# Fitting an antibody Fv to a YdhG-like protein

The target was a YdhG-like domain-containing protein, and the sequence used may represent a single domain of it. The binder, an antibody Fv, faced a site made of helices and loops.

Target sequence: MKIDPEILEYNRAQPGEYQQVCDILFREISANLPEAENKIWHAHPVWFLDKNPIVGYSKQKKGIRLMFWSGADFDEDDLSERGKKFKDASIFFTSVKQINVDDLIRWIQKSRDIQWDYKNLVKRKGVLERLK

Starting Fv: VH: QVELVQSGAEVKKPGESLKISCKGSGYKYANYTLGWVRQAPGKGLEWMGIIQPYDGVARYSPSFQGQVTISADKSISTAYLQWSSLKASDTAMYYCARRSEKLPPNNLDYWGQGTLVTVSS VL: DIALTQPASVSGSPGQSITISCTGTSSDVGGDIFFSWYQQHPGKAPKLMIYEDSKRPSGVSNRFSGSKSGNTASLTISGLQAEDEADYYCSSSPFLRTSAVFGGGTKLTVL

The predicted pose of the binder on its target:
Amino acid sequence: MKIDPEILEYNRAQPGEYQQVCDILFREISANLPEAENKIWHAHPVWFLDKNPIVGYSKQKKGIRLMFWSGADFDEDDLSERGKKFKDASIFFTSVKQINVDDLIRWIQKSRDIQWDYKNLVKRKGVLERLK
Amino acid sequence: QVELVQSGAEVKKPGESLKISCKGSGYKYANYTLGWVRQAPGKGLEWMGIIQPYDGVARYSPSFQGQVTISADKSISTAYLQWSSLKASDTAMYYCARRSEKLPPNNLDYWGQGTLVTVSS
Amino acid sequence: DIALTQPASVSGSPGQSITISCTGTSSDVGGDIFFSWYQQHPGKAPKLMIYEDSKRPSGVSNRFSGSKSGNTASLTISGLQAEDEADYYCSSSPFLRTSAVFGGGTKLTVL
């Protein structure tokens, strides 16, 4: 699996414990989604399957946001920050103590099985369709 | 209401195989990690390992790696603990327990009633 | 690896308060560990009494309280009653681990 070195730079630039949060998220996503492309996209780390965005994280005011592009359909209560228009769902971390690795692995597996077709969103004039 | 119901007590001889079960109900079974805990007669609690029913992946404590097999069938909300060749030292009470969904992890909020396994010549 | 050390036994009289200690031998990366406490009566499954160091699940009496200082957790039982006589286990997991570690247990006798 090829790692975009800009992701490592992004992680290293985070303040305090946020760096460790990002490093854990990076490690677990890479290990459990090894077939995915990865890059900095819209200023933060993102993983793609067949060019479709799947999961990413970003520093926000509330903490490190872990977002799944199709997470609204995962049936996961802890992915409680939902987008209004699309199918994204997120959780925020402010400390490594908040990361449940079992949950993270399960969410990554769900992200393979449950996908909305974001890669064609513009082509379909903002209409999001189920891919899997 | 959350409930974990385990299979009944077993009396076995060394060398025999055994598979015991733990059926969950009253919750989103596939979303909760389920653990197995051993308690030898007169002894304390020992963590054996866990399973995520969604993907069937088990992880074991070092003391139990290679000693047992943990599995699950999410279609029937049932987890299993399995030995290929029992030893007398496997005599113990075995509990299944559900990990709480709340952060932080590894709180065991609901427990099965236990399955007593007795292995003697 | 984390090892959790508890006293083998404690005792108290009805109405008194007692405290059971639980000391870990190491910390995980990134900060403190969280402790849980379980009560087990003879022949019964354990029951979660305290999680996240000091929180009680619904249905657990406020006579049970938990605290932590560093890597030492404490379970305090106030107003001891005969039914409090049981084994008590502390538990914690190393950060980022999917398994728990249990202390050796403390037998509480109510005299």

The site included an acidic loop from Asp75 to Asp78 and a charged helix bearing Asp102, Asp103, Arg106 and Lys110. Nearby, Lys97 and Asn100 bordered the nonpolar residues Ile24, Val96, Ile99 and Val101. Antibody residues are marked VH or VL and numbered sequentially along each chain; residues with no chain label belong to the target.

Structures and outcomes were all computed rather than measured, with each effect reflecting how a predicted interface was rated. Each mutant was made from, and compared with, the working design, the best one up to that point.

## The VH loops along the charged helix

VH Asn31Leu + VH Asp55Leu ranked far lower than the starting Fv. In CDR-H1, VH Asn31 had hydrogen bonded to target Lys110 and the backbone of Asp75, while VH Asp55 in CDR-H2 had rested against Gln109. A leucine side chain cannot form hydrogen bonds, a plausible cost on so polar a surface, but the mutant could not be placed reliably on the target.

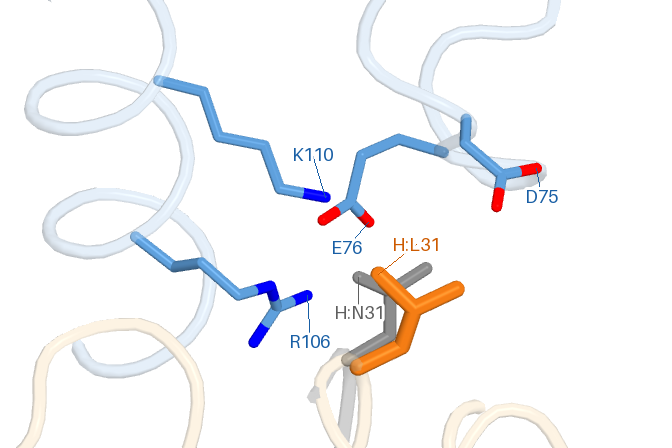
VH Asn31Leu is overlaid on the earlier pose, with the old side chain gray, the new one orange, and target Asp75, Glu76, Arg106 and Lys110 blue. In every panel, a dashed line is a polar contact in that particular model; only those that persist from model to model count as bonds in the text.

VH Ser100Pro + VH Lys102Gly came out ahead in the prediction and became the working design. Neither original CDR-H3 residue had made steady contact with the target. VH Pro100 still made none, but the backbone of VH Gly102 now hydrogen bonded to target Asp103, and that of VH Leu103 to target Asn100. Some packing against Gln98 and Asp102 disappeared. Proline restricts a backbone and glycine allows unusual turns, so together they may have helped the loop present its main chain to the target.

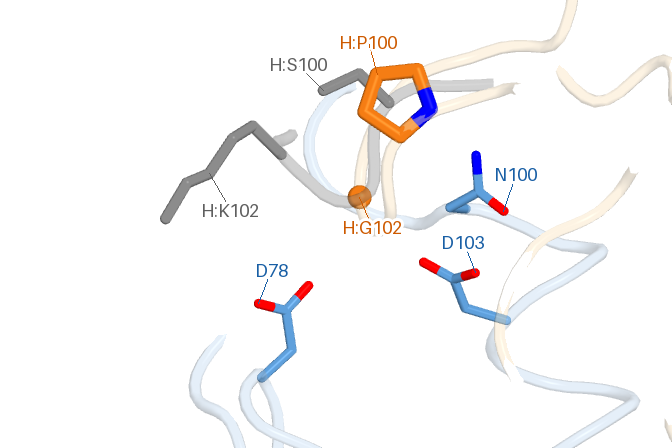
VH Ser100Pro + VH Lys102Gly is shown with target Asp78, Asn100 and Asp103.

VH Gln52Ile + VH Arg59Lys ranked lower. In CDR-H2, VH Gln52 had hydrogen bonded to target Arg106 and the backbone of Asp102, and VH Arg59 had formed a salt bridge with Asp102. The isoleucine instead lay against Asp102 and Ile105, while the lysine only grazed Ile105. Keeping the positive charge had not kept the salt bridge, perhaps because lysine is shorter. A hydrogen bond gained between VH Thr33 and target Asp102 apparently did not compensate.

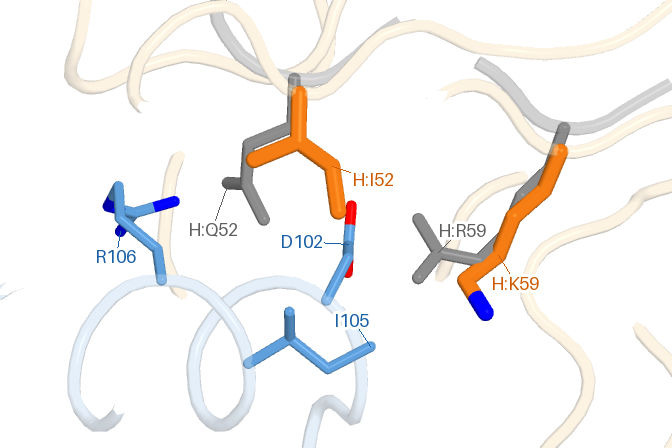
VH Gln52Ile + VH Arg59Lys is shown with target Asp102, Ile105 and Arg106.

## The polar center and its flanks

With VH Gln52Tyr + VL Phe34Tyr + VL Leu96Trp, the Fv fell far behind. VH Gln52 had bonded to the charged helix, VL Phe34 in CDR-L1 had touched target Lys97, and VL Leu96 in CDR-L3 had nestled against Ile24 and Val101. Every swap added bulk at an existing contact, which suggested crowding, although no dependable model of the complex emerged.

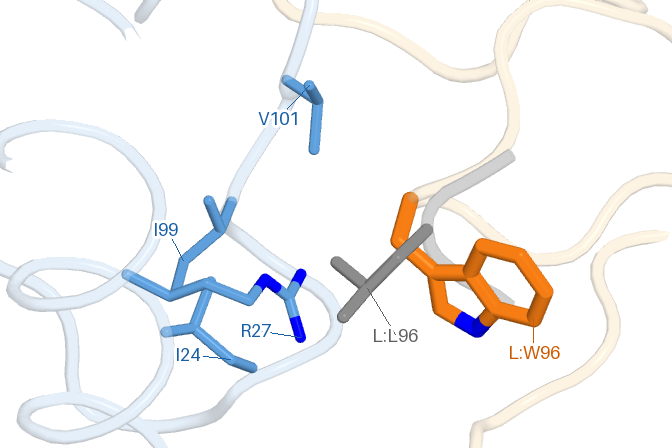
VL Leu96Trp is overlaid on the earlier pose beside target Ile24, Arg27, Ile99 and Val101.

The CDR-H3 mutant VH Arg99Leu + VH Glu101Asp + VH Gly102Gln ranked much lower. VH Arg99 had formed a salt bridge with target Asp103, and VH Glu101 with Arg106. The swaps removed the first charge, shortened the reach of the second and replaced the glycine whose backbone met Asp103. Any of these could have mattered, and the new contacts were uncertain.

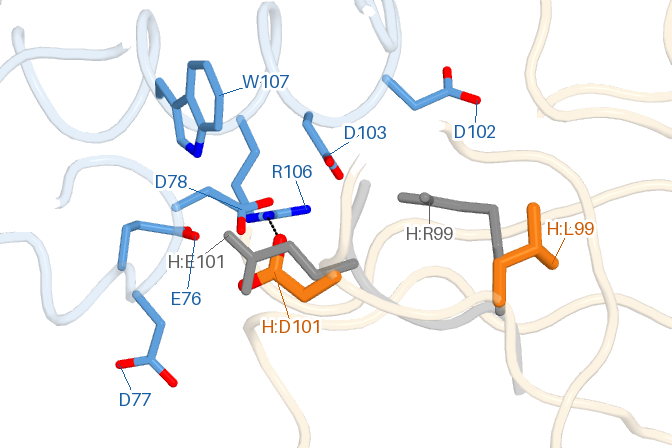
VH Arg99Leu + VH Glu101Asp is shown with the target's acidic loop, Asp103 and Arg106.

VH Lys28Met + VL Thr98Tyr came out far behind, with no trustworthy placement. VH Lys28 in CDR-H1 had made salt bridges to target Asp75 and Asp77, which methionine, similar in length but uncharged, could not replace. Tyrosine may also have been too large where VL Thr98 had met target Asp102.

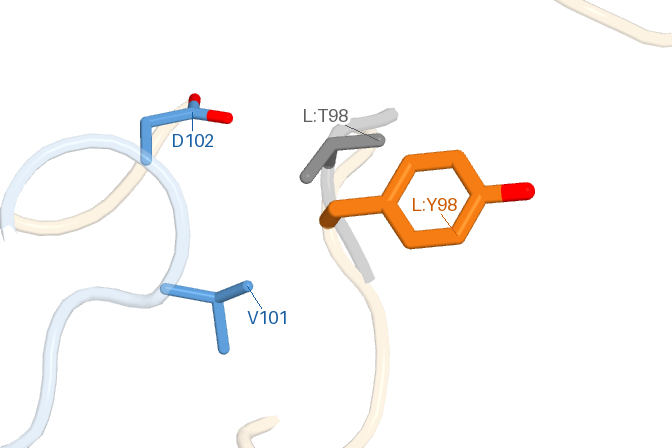
VL Thr98Tyr is overlaid on the earlier pose beside target Val101 and Asp102.

The prediction ranked VH Thr33Arg + VH Arg99Leu + VH Glu101Gly far lower. A long arginine replaced the small threonine lying against target Asp102, and the side chains that had paired with Asp103 and Arg106 were gone. Adding a positive charge in CDR-H1 did not rescue this combination, whose position on the target remained unclear.

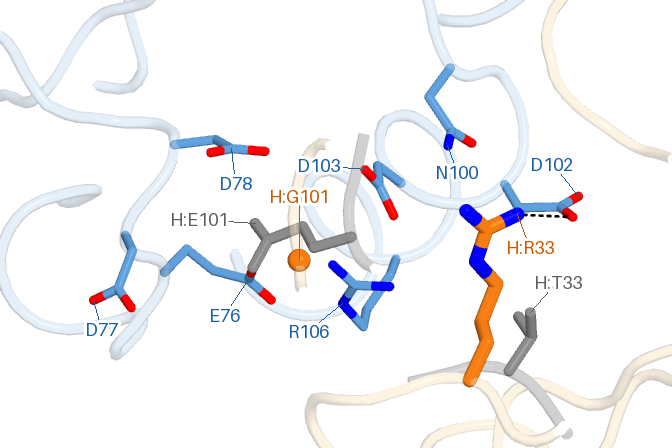
VH Thr33Arg + VH Glu101Gly is shown with the target's acidic loop, Asp102, Asp103 and Arg106.

VH Asn31Ser + VH Arg99His + VL Asp32Tyr also fell far behind. Serine may have been too short for the hydrogen bonds of VH Asn31, and histidine, usually neutral, was probably a poor partner for target Asp103. In CDR-L1, tyrosine removed the charge that had paired VL Asp32 with target Lys97. The modelled complex was too uncertain to show new contacts.

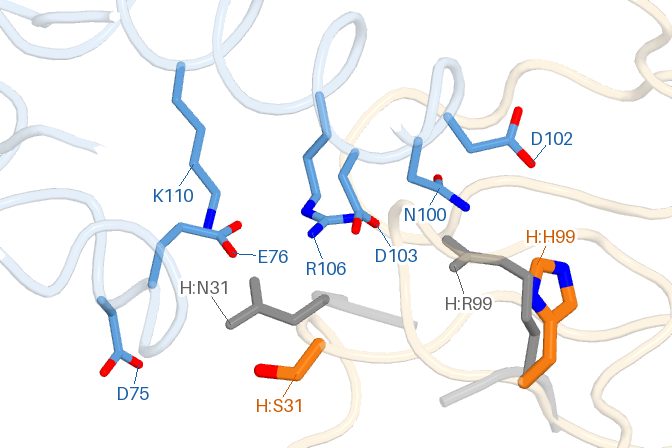
VH Asn31Ser + VH Arg99His is overlaid on the earlier pose beside target Asp75, Asp103, Arg106 and Lys110.

VH Arg99Ala + VH Glu101Asp + VL Phe95Tyr ranked far lower and had no settled orientation. Alanine could not form the salt bridge to target Asp103, and tyrosine added a hydroxyl to a CDR-L3 ring that had lain against Val96. Replacing VH Arg99 had now repeatedly accompanied a large drop, though always alongside other swaps.

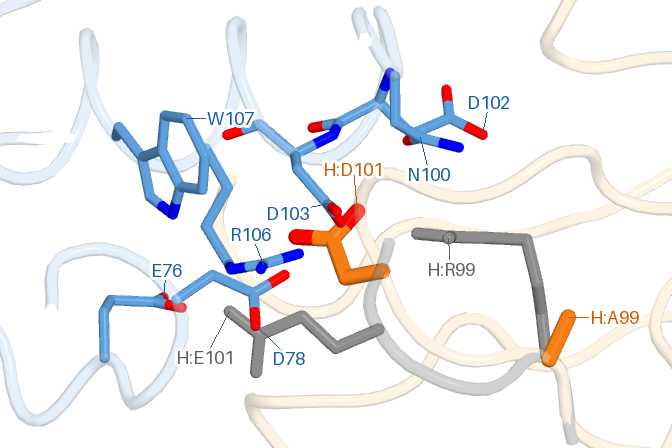
VH Arg99Ala + VH Glu101Asp is overlaid on the earlier pose beside target Glu76, Asp78, Asp103 and Arg106.

VH Gln52Phe + VL Phe34Arg came out well behind in the prediction, by a large margin. A rigid ring replaced the flexible glutamine beside target Asp102 and Arg106, and a positive side chain replaced the ring beside Lys97. Crowding and charge repulsion were both plausible, but there was no reliable structure to check them against.

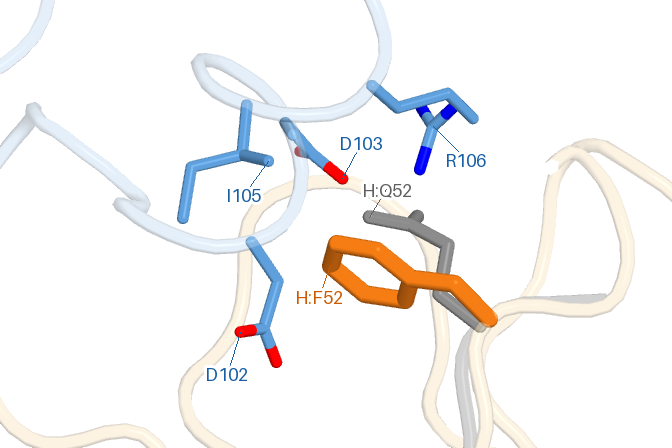
VH Gln52Phe is shown with target Asp102, Asp103, Ile105 and Arg106.

VH Gln52Asp + VH Leu108Phe ranked much lower, leaving the geometry of the complex in doubt. The aspartate may have been repelled by target Asp102. VH Leu108 in CDR-H3 had made no lasting target contact, so any effect there was probably indirect.

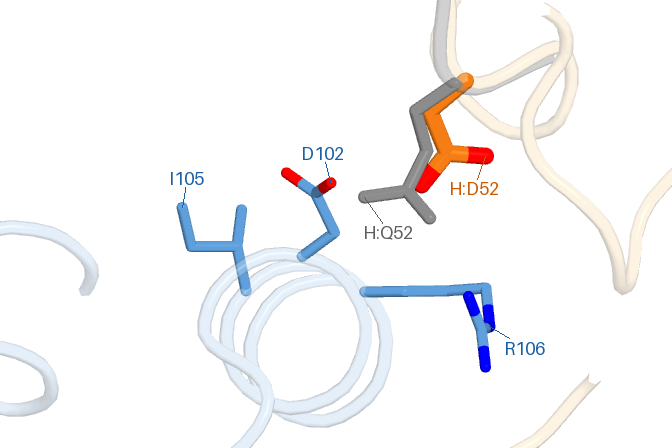
VH Gln52Asp is overlaid on the earlier pose beside target Asp102, Ile105 and Arg106.

VH Tyr54Gln + VL Phe95Met put the Fv far behind. VH Tyr54 in CDR-H2 had lain across target Arg106, Gln109 and Lys110 and hydrogen bonded to Asp113, while VL Phe95 had covered Val96. Tyrosine suits such a helix because its ring can rest on the stems of long side chains while its hydroxyl reaches an acid. Losing that fit may have contributed, though the mutant's own contacts could not be established.

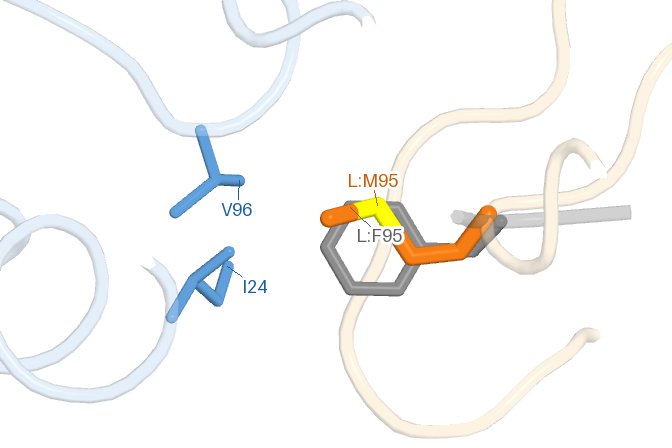
VL Phe95Met is overlaid on the earlier pose beside target Ile24 and Val96.

## CDR-H3 and the VL loops around target Lys97

VH Asp55Ser + VH Leu103Gly + VL Asp32Glu ranked higher, and all three swaps were carried forward. VH Ser55 only brushed target Ile105 and Gln109, where the aspartate had packed against Gln109. VH Gly103 kept the backbone hydrogen bond to Asn100, and VL Glu32 kept the salt bridge to Lys97.

Elsewhere, VH Arg59 gained packing against target Asp102, and VL Phe95 against Lys97. However, VH Gln52 lost its hydrogen bonds, which therefore seemed dispensable, and VL Leu96 lost contact with Val101. These mixed changes did not clearly explain the gain.

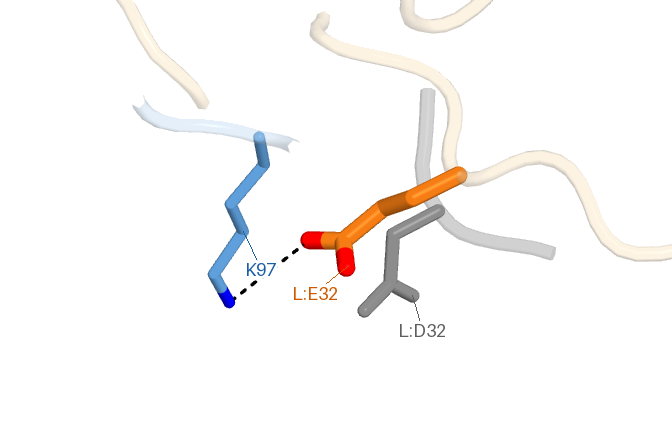
VL Asp32Glu is shown with target Lys97.

VH Gln52Tyr + VH Arg99Ser + VL Phe95Ile came out far behind and could not be positioned with confidence. VH Gln52 had rested on target Arg106, VH Arg99 had bonded to Asn100 and Asp103, and VL Phe95 had covered Val96 and Lys97. Both an aromatic ring at VH 52 and the loss of VH Arg99 had featured in earlier drops, so little could be concluded about the isoleucine.

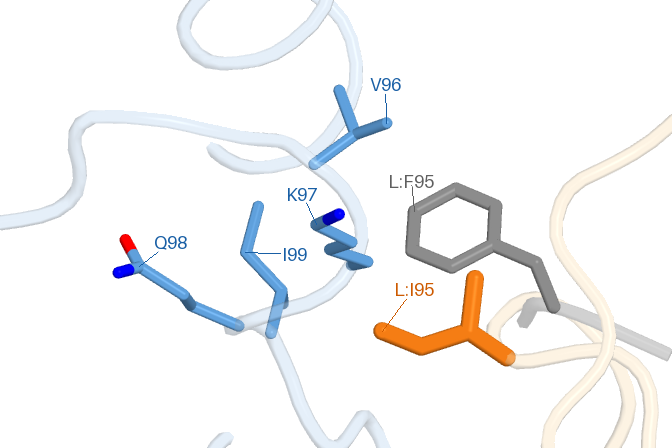
VL Phe95Ile is overlaid on the earlier pose beside target Val96, Lys97, Gln98 and Ile99.

VH Pro104Ser + VL Phe95Leu came out ahead and became the working design. VH 104 made no steady contact before or after, and VL Leu95 retained the packing against target Val96 and Lys97. The new contacts came from its neighbors. VL Leu96 regained Val101 and formed a main-chain hydrogen bond with it, while VL Arg97 bonded to the backbone of target Lys97. The smaller leucine may have let CDR-L3 settle closer, although a more flexible CDR-H3 could also have helped.

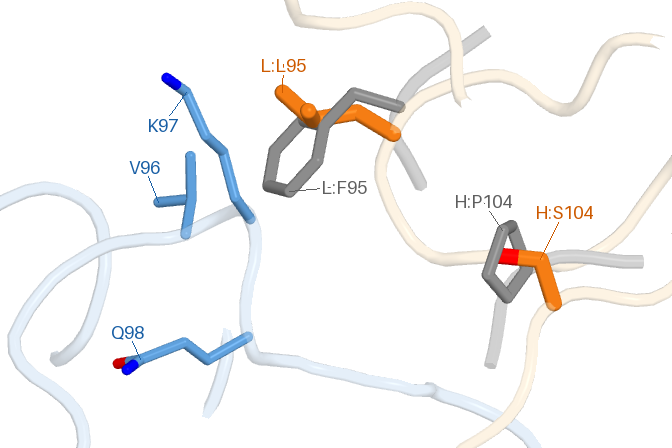
VH Pro104Ser + VL Phe95Leu is shown with target Val96, Lys97 and Gln98.

VH Val57Ile + VH Glu101Arg ranked lower. VH 57 in CDR-H2 only skimmed the helix with either side chain. VH Glu101 had sat near the like charges of the acidic loop while hydrogen bonding to the backbone of Asp77, and arginine instead formed a salt bridge with Asp78. Yet VH Arg99 switched from target Asp103 to Asp102, and VH Arg59 lost its hold on Asp102. A better local charge match may thus have disturbed the wider network.

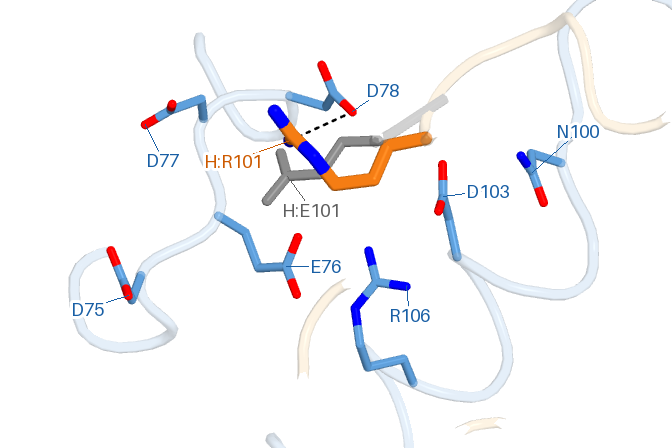
VH Glu101Arg is shown with the target's acidic loop, Asn100, Asp103 and Arg106.

VH Pro105Gly + VL Gly31Tyr ranked about level, so the working design was kept. Neither position, in CDR-H3 and CDR-L1 respectively, held a steady target contact before or after. VH Gly102 gained a backbone hydrogen bond to target Asn100, while VH Glu101 lost its bond to Asp77. VH Arg99 lost both its salt bridge to Asp103 and its unfavorable closeness to Arg106. Gains and losses may have cancelled.

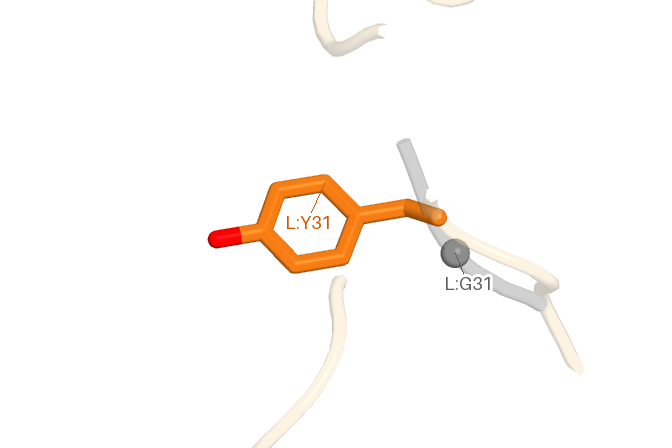
VL Gly31Tyr is shown, with no target residue close enough to be drawn.

## The interface as a whole

The best design combined VH Asp55Ser + Ser100Pro + Lys102Gly + Leu103Gly + Pro104Ser with VL Asp32Glu + Phe95Leu. It ranked far higher than the starting Fv, and its interface was predicted with confidence.

Final Fv: VH: QVELVQSGAEVKKPGESLKISCKGSGYKYANYTLGWVRQAPGKGLEWMGIIQPYSGVARYSPSFQGQVTISADKSISTAYLQWSSLKASDTAMYYCARRPEGGSPNNLDYWGQGTLVTVSS VL: DIALTQPASVSGSPGQSITISCTGTSSDVGGEIFFSWYQQHPGKAPKLMIYEDSKRPSGVSNRFSGSKSGNTASLTISGLQAEDEADYYCSSSPLLRTSAVFGGGTKLTVL

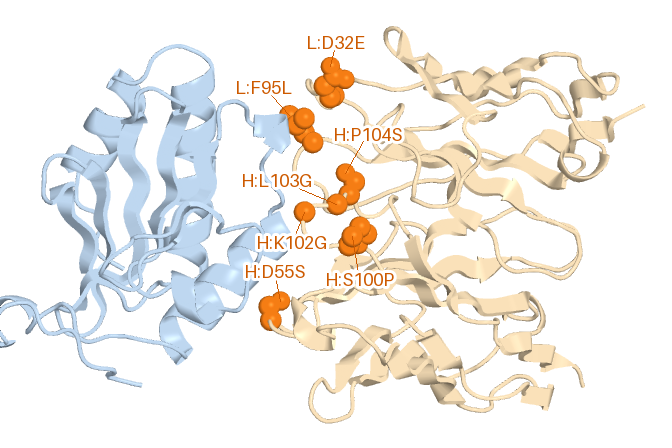
The final complex is shown with the target pale blue, the binder pale orange and the side chains that differ from the start as orange spheres.

Because every mutant carried several swaps, the preference at any single position remained an inference. Along the acidic loop and charged helix, the predictions favored long, positive side chains: VH Lys28 for target Asp75 and Asp77, VH Arg59 for Asp102, and VH Arg99 for Asp103. They also favored keeping a hydrogen-bonding amide at VH 31, glutamine at VH 52 and a tyrosine across the helix at VH 54.

In CDR-H3 they favored glycines at VH 102 and VH 103, whose backbones met target Asp78, Asp103 and Asn100. On the VL side they favored an acid at VL 32 and phenylalanine at VL 34 beside target Lys97, with leucines at VL 95 and VL 96 against the nonpolar patch.

The predictions disfavored combinations that removed the positive anchors, replaced VH Asn31, VH Gln52 or VH Tyr54, or put large rings at VL 96 or VL 98. They also cautioned against adding a salt bridge at the expense of those already in place.